# Design review: a minibinder against a DUF309 domain-containing protein

The starting design was a 63-residue minibinder that laid its second and fourth helices against a largely helical site on the target, a DUF309 domain-containing protein. All structures here were modeled, and all binding outcomes were predicted from them rather than measured.

Target sequence: MPNEKHFNGRRHRPTMQASPLSTEEAELLEQGRMDFDNGRYWHAHEAWEDLWNSLKRRNAEMSEILLVQGLIQTAALLYNHQRKKSRGVANQWSKLTPKLAPWKIAWGFDIEQHVENISVYAEDVDLWQQTYENMKLPVANEVME

Starting binder: MADDEDFETPEDREEFRQHMFRYAERRLASRSGMSPEERAELIEYLKGFSNDDIIEFIFDFFD

Predicted starting complex, target first:
Amino acid sequence: MPNEKHFNGRRHRPTMQASPLSTEEAELLEQGRMDFDNGRYWHAHEAWEDLWNSLKRRNAEMSEILLVQGLIQTAALLYNHQRKKSRGVANQWSKLTPKLAPWKIAWGFDIEQHVENISVYAEDVDLWQQTYENMKLPVANEVME
Amino acid sequence: MADDEDFETPEDREEFRQHMFRYAERRLASRSGMSPEERAELIEYLKGFSNDDIIEFIFDFFD
Repeated sequence: MPNEKHFNGRRHRPTMQASPLSTEEAELLEQGRMDFDNGRYWHAHEAWEDLWNSLKRRNAEMSEILLVQGLIQTAALLYNHQRKKSRGVANQWSKLTPKLAPWKIAWGFDIEQHVENISVYAEDVDLWQQTYENMKLPVANEVME
Repeated sequence: MADDEDFETPEDREEFRQHMFRYAERRLASRSGMSPEERAELIEYLKGFSNDDIIEFIFDFFD
């Protein structure tokens, strides 16, 4: 198809792009982000689980359902880290990485950077040295598309 | 800045504990392939654990 090779300007296969969320779904994503950025990881998990259930009910793309599940699991990882639950941290890390690995940017967030930031906590088991005041869900800020 | 995961009173801790069990019951009720008896057994099993251990289980089992 000549138009698809010429028009998108990309050198490689297209990266994954998330479909727009409904207003209610965007509000749940934002509620979870606010809770996450303020260290309220149980509440972030609850808000994003409601988002996850909305996507499942409407049969959204599987990659997007898994993306939300992976975000939930980053909150669960940090909650376990706060309580020094080493097995819980490791389990959530192993579950979230294949779900988030395919993404670079989704819904205005830098998912790739988020995974990098979370990996610091996964590696911090047995040390328990990391703190939470600077852990924020990274906003994608350089590419306006 | 206290959040609700960082409870200072026994009453707050117990309220959160009851919230966790209601949450678990909701999630189990929507799970296919689990009988009401199996759900009740799991909830009774969890009642023997601390809040932190229950939360670790919830995340591992449901998420």

From binder helix 2, F16, H19, M20 and Y23 gathered around target W42. H19 also hydrogen-bonded to target E46 and Y23 to target H45 and E49, while binder R27 formed a salt bridge with E49.

Helix 4 brought I55, I58 and F59 against the same tryptophan. Its acidic residues, D52, D53, E56 and D60, faced a basic stretch of the target containing R83, K85 and K95. The binder ended at D63, beside target H45, E49 and I72.

Each mutant was made from the template, meaning the best design so far, and compared with it. All substitutions were in the binder.

## 1. M1D

The first residue, a loop methionine with no lasting target contact, became aspartate. With M1D, the binder was predicted to hold the target just as firmly. The aspartate found no steady partner either, which probably explained why the added charge made no difference. The template kept M1.

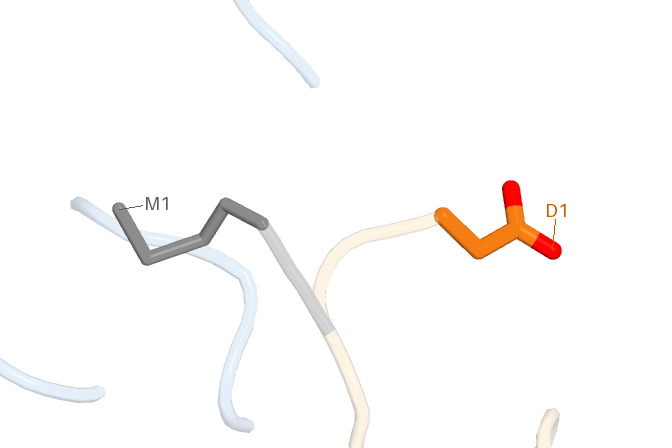
M1D, with the old binder laid onto the new pose, the old side chain gray and the new one orange; target residues, blue in other close-ups, were too distant to draw. Here and below, any dashes link polar atoms that lie close in one sampled model; the text goes by what most predictions agree on, which may be fewer bonds.

## 2. E56D

E56, on helix 4, rested against target K85 and G88 and hydrogen-bonded to the G88 backbone. On shortening it to aspartate, predicted binding stayed put.

D56 exchanged those contacts for a salt bridge with target R83. Nearby, binder D52 took over from D53 as the partner of target K85 and traded its packing against R83 for a backbone hydrogen bond. Binder D60 lost its backbone hydrogen bond to target K95. Gains and losses apparently balanced, and the substitution was not adopted.

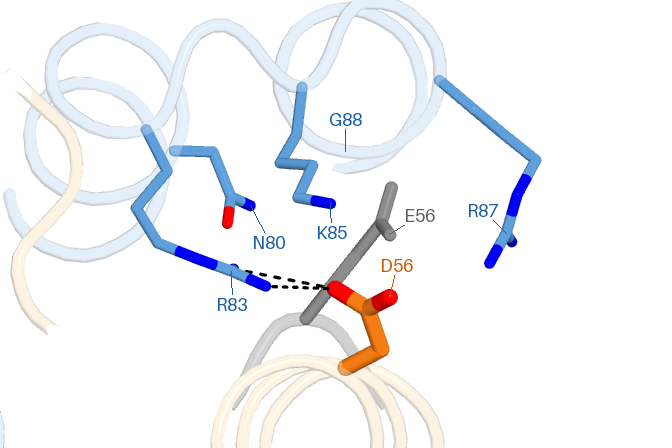
E56D with target N80, R83, K85, R87 and G88.

## 3. E56R

The same glutamate, lying against target K85 and G88, was changed to arginine. The computed outcome of E56R was a greatly destabilized complex. The binder could not be placed reliably, so its new contacts were unknown. Since aspartate had been tolerated, a likely cause was repulsion between the arginine and target R83, K85 and R87, though its length could also have mattered. E56 stayed.

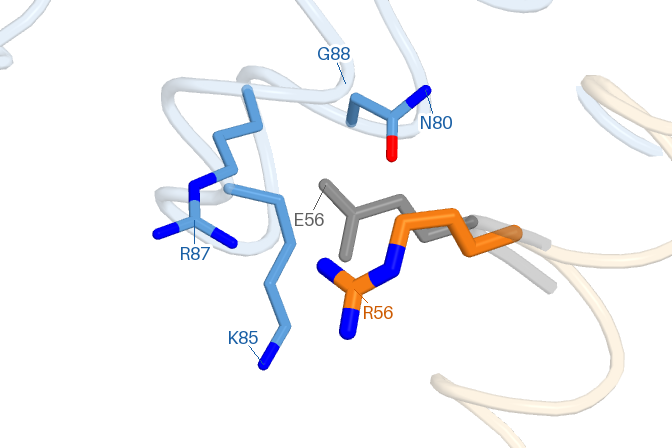
E56R with target N80, K85, R87 and G88.

## 4. F16R/E56R

Arginine replaced both F16, which lay against target W42 from helix 2, and E56, beside target K85 and G88. With this pair, the binder's engagement with the target was expected to be severely impaired. No dependable binding arrangement emerged. E56R alone had already caused a large predicted loss, so the effect of F16R could not be separated out. Neither was kept.

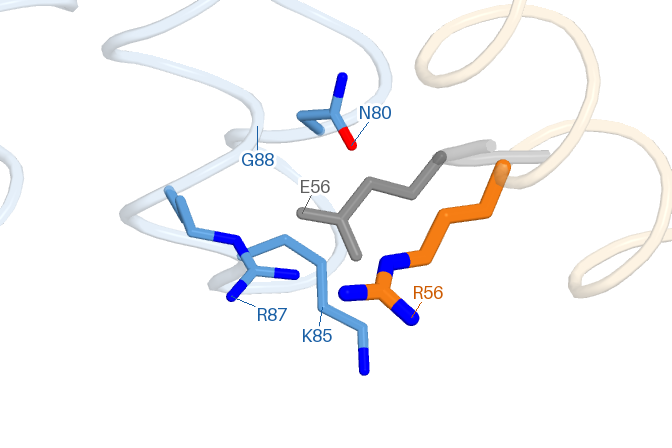
The E56R substitution of the double mutant, with target N80, K85, R87 and G88.

## 5. I55M/F59V

On helix 4, I55 touched target W42 and Y79. F59 sat among target W42, H45, A76 and Y79, with a backbone hydrogen bond to Q92. I55M/F59V sent predicted binding down relative to the template.

The mutant's position on the target was uncertain. Valine may have left much of the phenyl ring's space empty, or the longer methionine may have fitted poorly, but neither was tested alone. The template was unchanged.

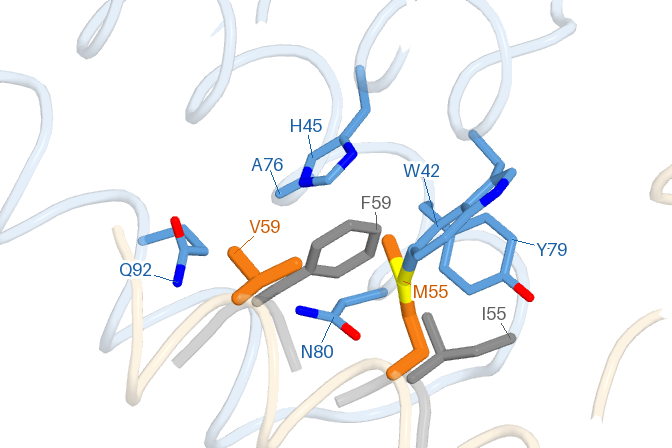
I55M and F59V with target W42, H45, A76, Y79, N80 and Q92.

## 6. D60E

D60, late in helix 4, hydrogen-bonded to target N91 and met target K95 through a salt bridge and a backbone hydrogen bond. For the D60E mutant, binding was predicted to deteriorate. The model was too uncertain to supply new contacts. Because the charge was conserved, the extra methylene may have disturbed the spacing of this polar patch. D60 was retained.

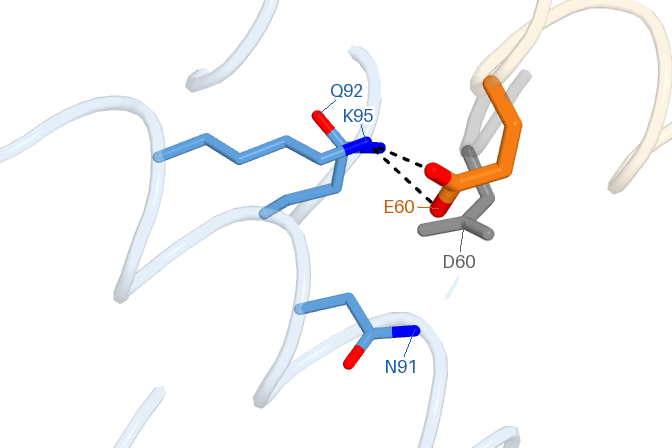
D60E with target N91, Q92 and K95.

## 7. I55N

Asparagine replaced the isoleucine that leaned on target W42 and Y79. With I55N, the binder held the target less firmly in the prediction, and no trustworthy pose was found. A polar amide is costly to bury without hydrogen-bond partners, so it probably suited these aromatic rings less well than a hydrocarbon did. The mutant was set aside.

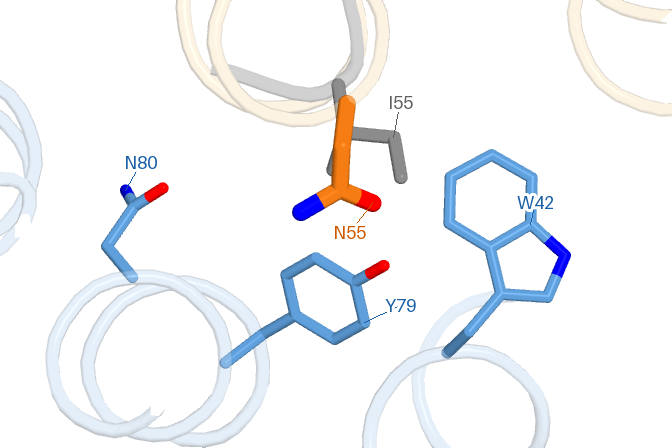
I55N, laid onto the earlier design's pose, with target W42, Y79 and N80.

## 8. I58H

I58, one turn further along helix 4, also pressed against target W42. When it became histidine, predicted binding went down. The docking was unresolved, but the flatter, more polar imidazole plausibly made a poorer cover for the tryptophan. I58 remained in the template.

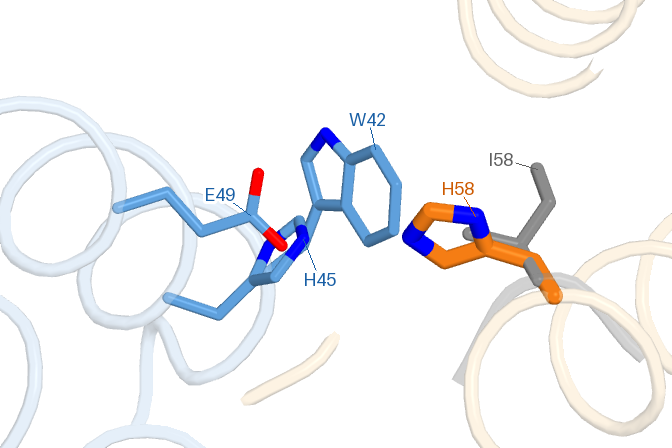
I58H with target W42, H45 and E49.

## 9. D12G/D63Q

D12, on helix 2, had no persistent target contact. The terminal D63 hydrogen-bonded to target H45, touched I72 and made backbone hydrogen bonds to Q69 and Q73, with its negative charge close to that of target E49. The predicted outcome of D12G/D63Q was a more stable complex.

Q63 hydrogen-bonded to target E49 and stayed against I72, although the aspartate's other bonds were absent from this model. Binder H19 gained a hydrogen bond to target W42, and G12 made no steady contact. Replacing a repelled carboxylate with a neutral hydrogen-bond donor offered a plausible explanation, but no mutant separated the two substitutions. Both entered the template.

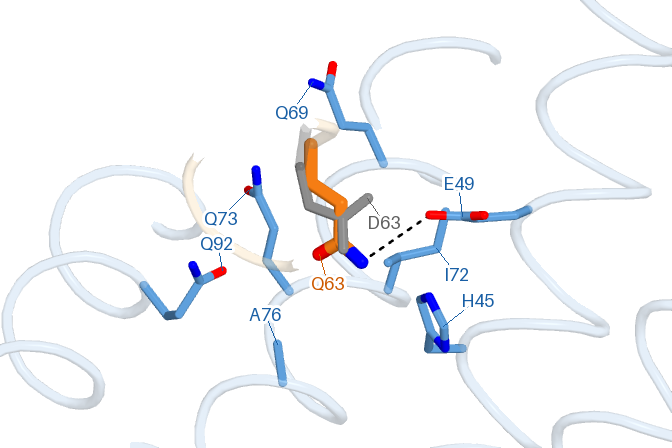
D63Q with target H45, E49, Q69, I72, Q73, A76 and Q92.

## 10. I55V

In the new template, I55 still met target W42 and Y79. Once the binder took on I55V, its engagement with the target was expected to be enhanced.

Valine touched the same residues, so the contacts alone did not explain the gain. A smaller, branched, nonpolar side chain may have seated more comfortably against the rings. That reading also fitted the losses with polar asparagine and, less directly, with the methionine-containing pair. V55 was carried forward.

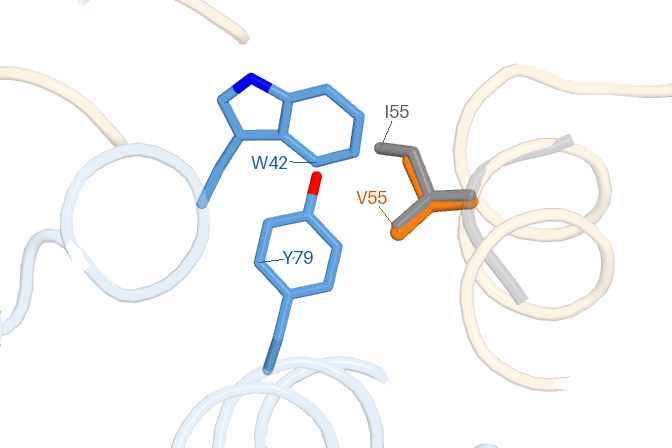
I55V with target W42 and Y79.

## 11. F16L

Leucine replaced the helix 2 phenylalanine that bore on target W42. F16L brought modeled binding down against the template. L16 only grazed target W42 and Y79, suggesting that hydrophobicity was insufficient here without the reach and broad face of the ring. The template kept F16.

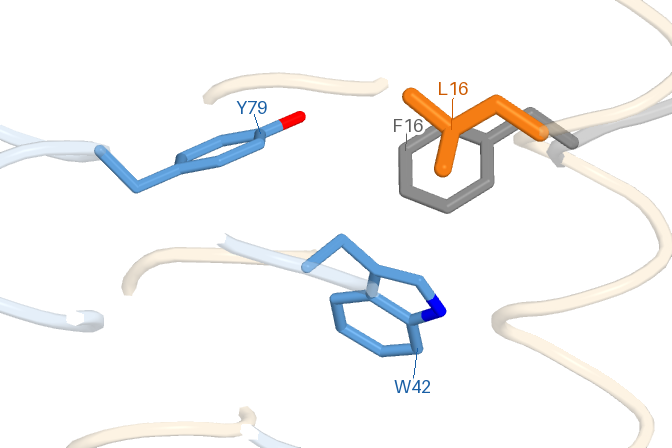
F16L with target W42 and Y79.

## 12. A2I

A2, in the N-terminal loop, had no regular partner on the target. For the A2I mutant, binding was predicted to persist unchanged. Isoleucine formed no lasting contact either, so its extra nonpolar surface presumably went unused. It was not taken up.

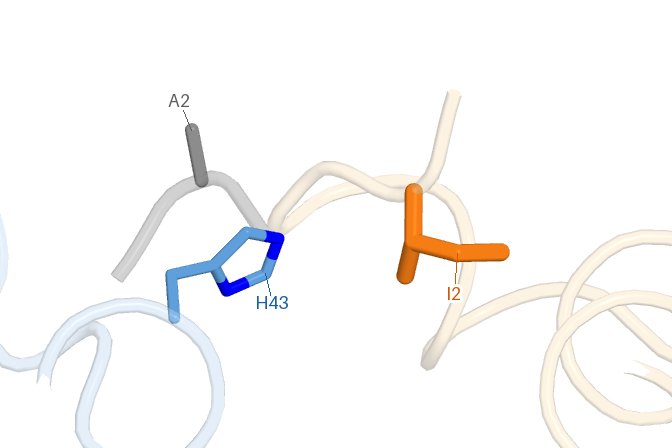
A2I, with the old binder laid onto the new pose and target H43 drawn.

## 13. F7M

F7, on helix 1, lightly brushed target H43 and R83. With F7M, the binder was computed to hold the target about as firmly as before.

M7 kept only a glancing contact with target R83, consistent with a minor role at the rim. The hydrogen bond from binder Q63 to target E49 showed up again, having apparently come and gone between models. The template stayed as it was.

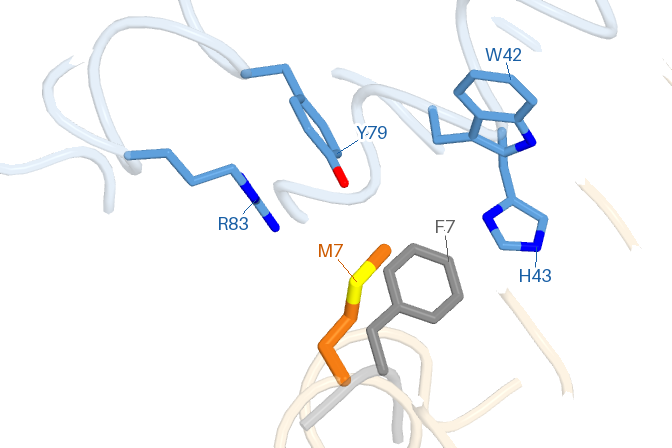
F7M with target W42, H43, Y79 and R83.

## 14. F16Y/D60E

This mutant added a hydroxyl to F16, against target W42, and lengthened D60, which in this template had a hydrogen bond to target N91 and a backbone hydrogen bond to K95. Predicted binding went down sharply.

Y16 still lay on target W42, and E60 kept the bond to N91 while meeting K95 through a salt bridge instead. Binder F59 lost its backbone hydrogen bond to target Q92. These modest changes hardly accounted for so large a drop. D60E had been unfavorable on the starting design and probably contributed, while the share of F16Y remained unknown. Both were dropped.

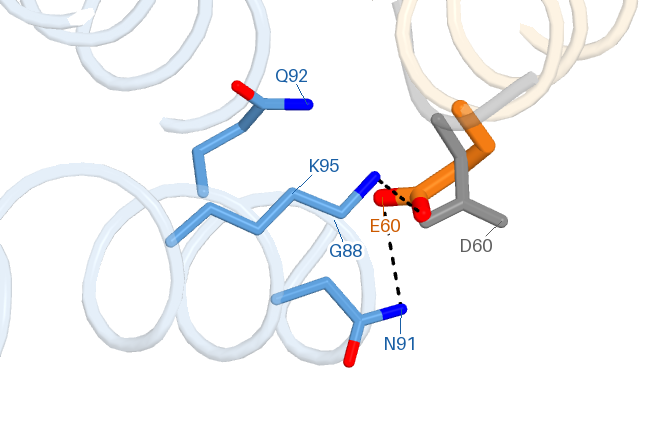
D60E with target G88, N91, Q92 and K95.

## 15. M20L

M20 belonged to the helix 2 face that covered target W42. The modeled outcome of M20L was a stabilized complex.

L20 lay against the same tryptophan, and the intermittent bond from binder Q63 to target E49 was present. That bond had also appeared with F7M without benefit, so the contacts gave no clear explanation. Leucine, less flexible than methionine and well suited to helices, may have offered a better-ordered surface. L20 joined the template.

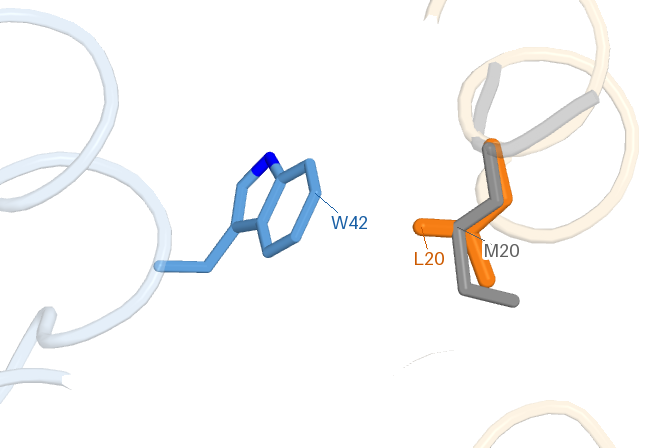
M20L with target W42.

## 16. D53P

D53, early in helix 4, formed a salt bridge with target K85. With proline in its place, the binder's engagement was predicted to be badly impaired, and its placement became unreliable. Proline removed both the charge and the backbone amide hydrogen. The E56D mutant had tolerated losing this bridge when D52 took it over, so distortion of the helix may have mattered as well. D53 was kept.

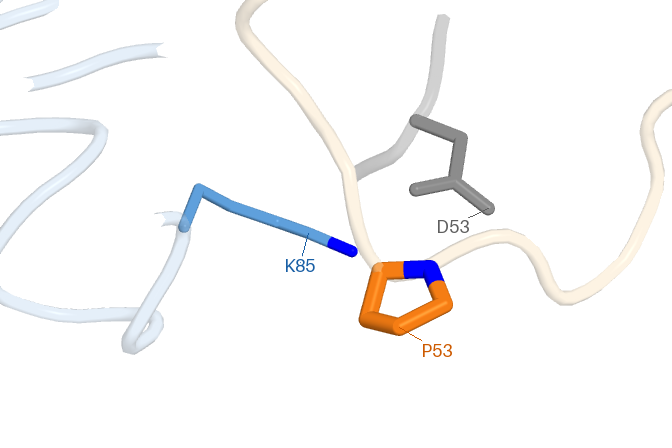
D53P, laid onto the earlier design's pose, with target K85.

## 17. E56D/F59Y

This pair shortened E56, beside target K85 and G88, and added a hydroxyl to F59, nestled among target W42, H45, A76 and Y79. For the E56D/F59Y mutant, binding was expected to deteriorate greatly.

No credible pose was available to show new contacts. E56D alone had been neutral on the starting design, so suspicion fell on F59Y, whose hydroxyl may have lacked room or a partner. It was never tested alone, however. Neither substitution was carried forward.

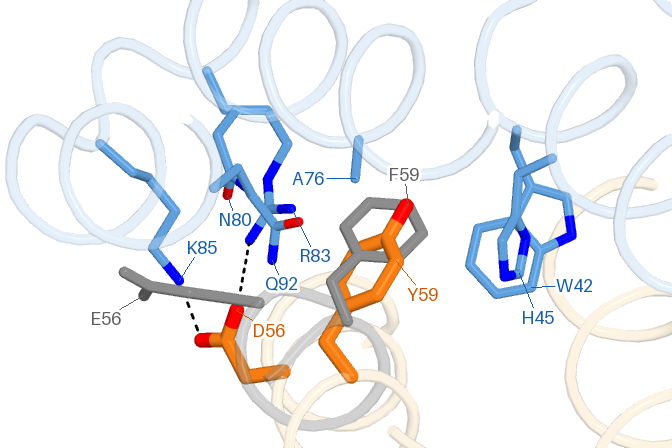
E56D and F59Y with target W42, H45, A76, N80, R83, K85 and Q92.

## The final design

The best design overall was D12G/M20L/I55V/D63Q, which was predicted to bind far better than the start. Its interface was modeled with confidence and preserved the original arrangement of helices 2 and 4. Binder Q63 hydrogen-bonded to target H45 and E49, and binder D60 to target N91 and Q92.

Final binder: MADDEDFETPEGREEFRQHLFRYAERRLASRSGMSPEERAELIEYLKGFSNDDIVEFIFDFFQ

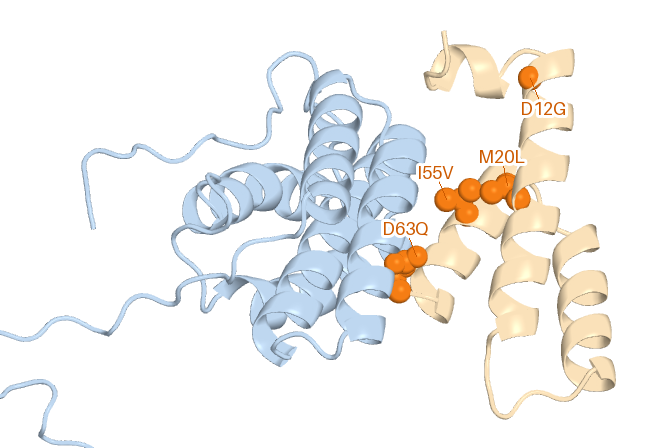
The whole final complex, with the target pale blue, the binder pale orange and the side chains that differed from the start as orange spheres.

## What this target wanted from a binder

The predictions favored a closely fitted, mostly nonpolar surround for target W42: phenylalanine at binder positions 16 and 59, leucine at 20, valine at 55 and isoleucine at 58. They disfavored leucine at 16 and the polar residues tried at 55 and 58. Both mutants that altered F59 lost predicted binding, though each carried a second substitution.

Around that core, the favored designs matched the target's charges. Binder H19, Y23 and R27, which were never varied, met the patch of target H45, E46 and E49. A neutral amide at binder position 63 appeared to suit that patch, although it was tested only alongside D12G. Binder D52, D53, E56 and D60 faced the target's basic stretch, where the predictions accepted either acid at 56 but preferred aspartate at 60. They argued against arginine at 56 and proline at 53, and showed no benefit from the substitutions tried at peripheral positions 1, 2 and 7.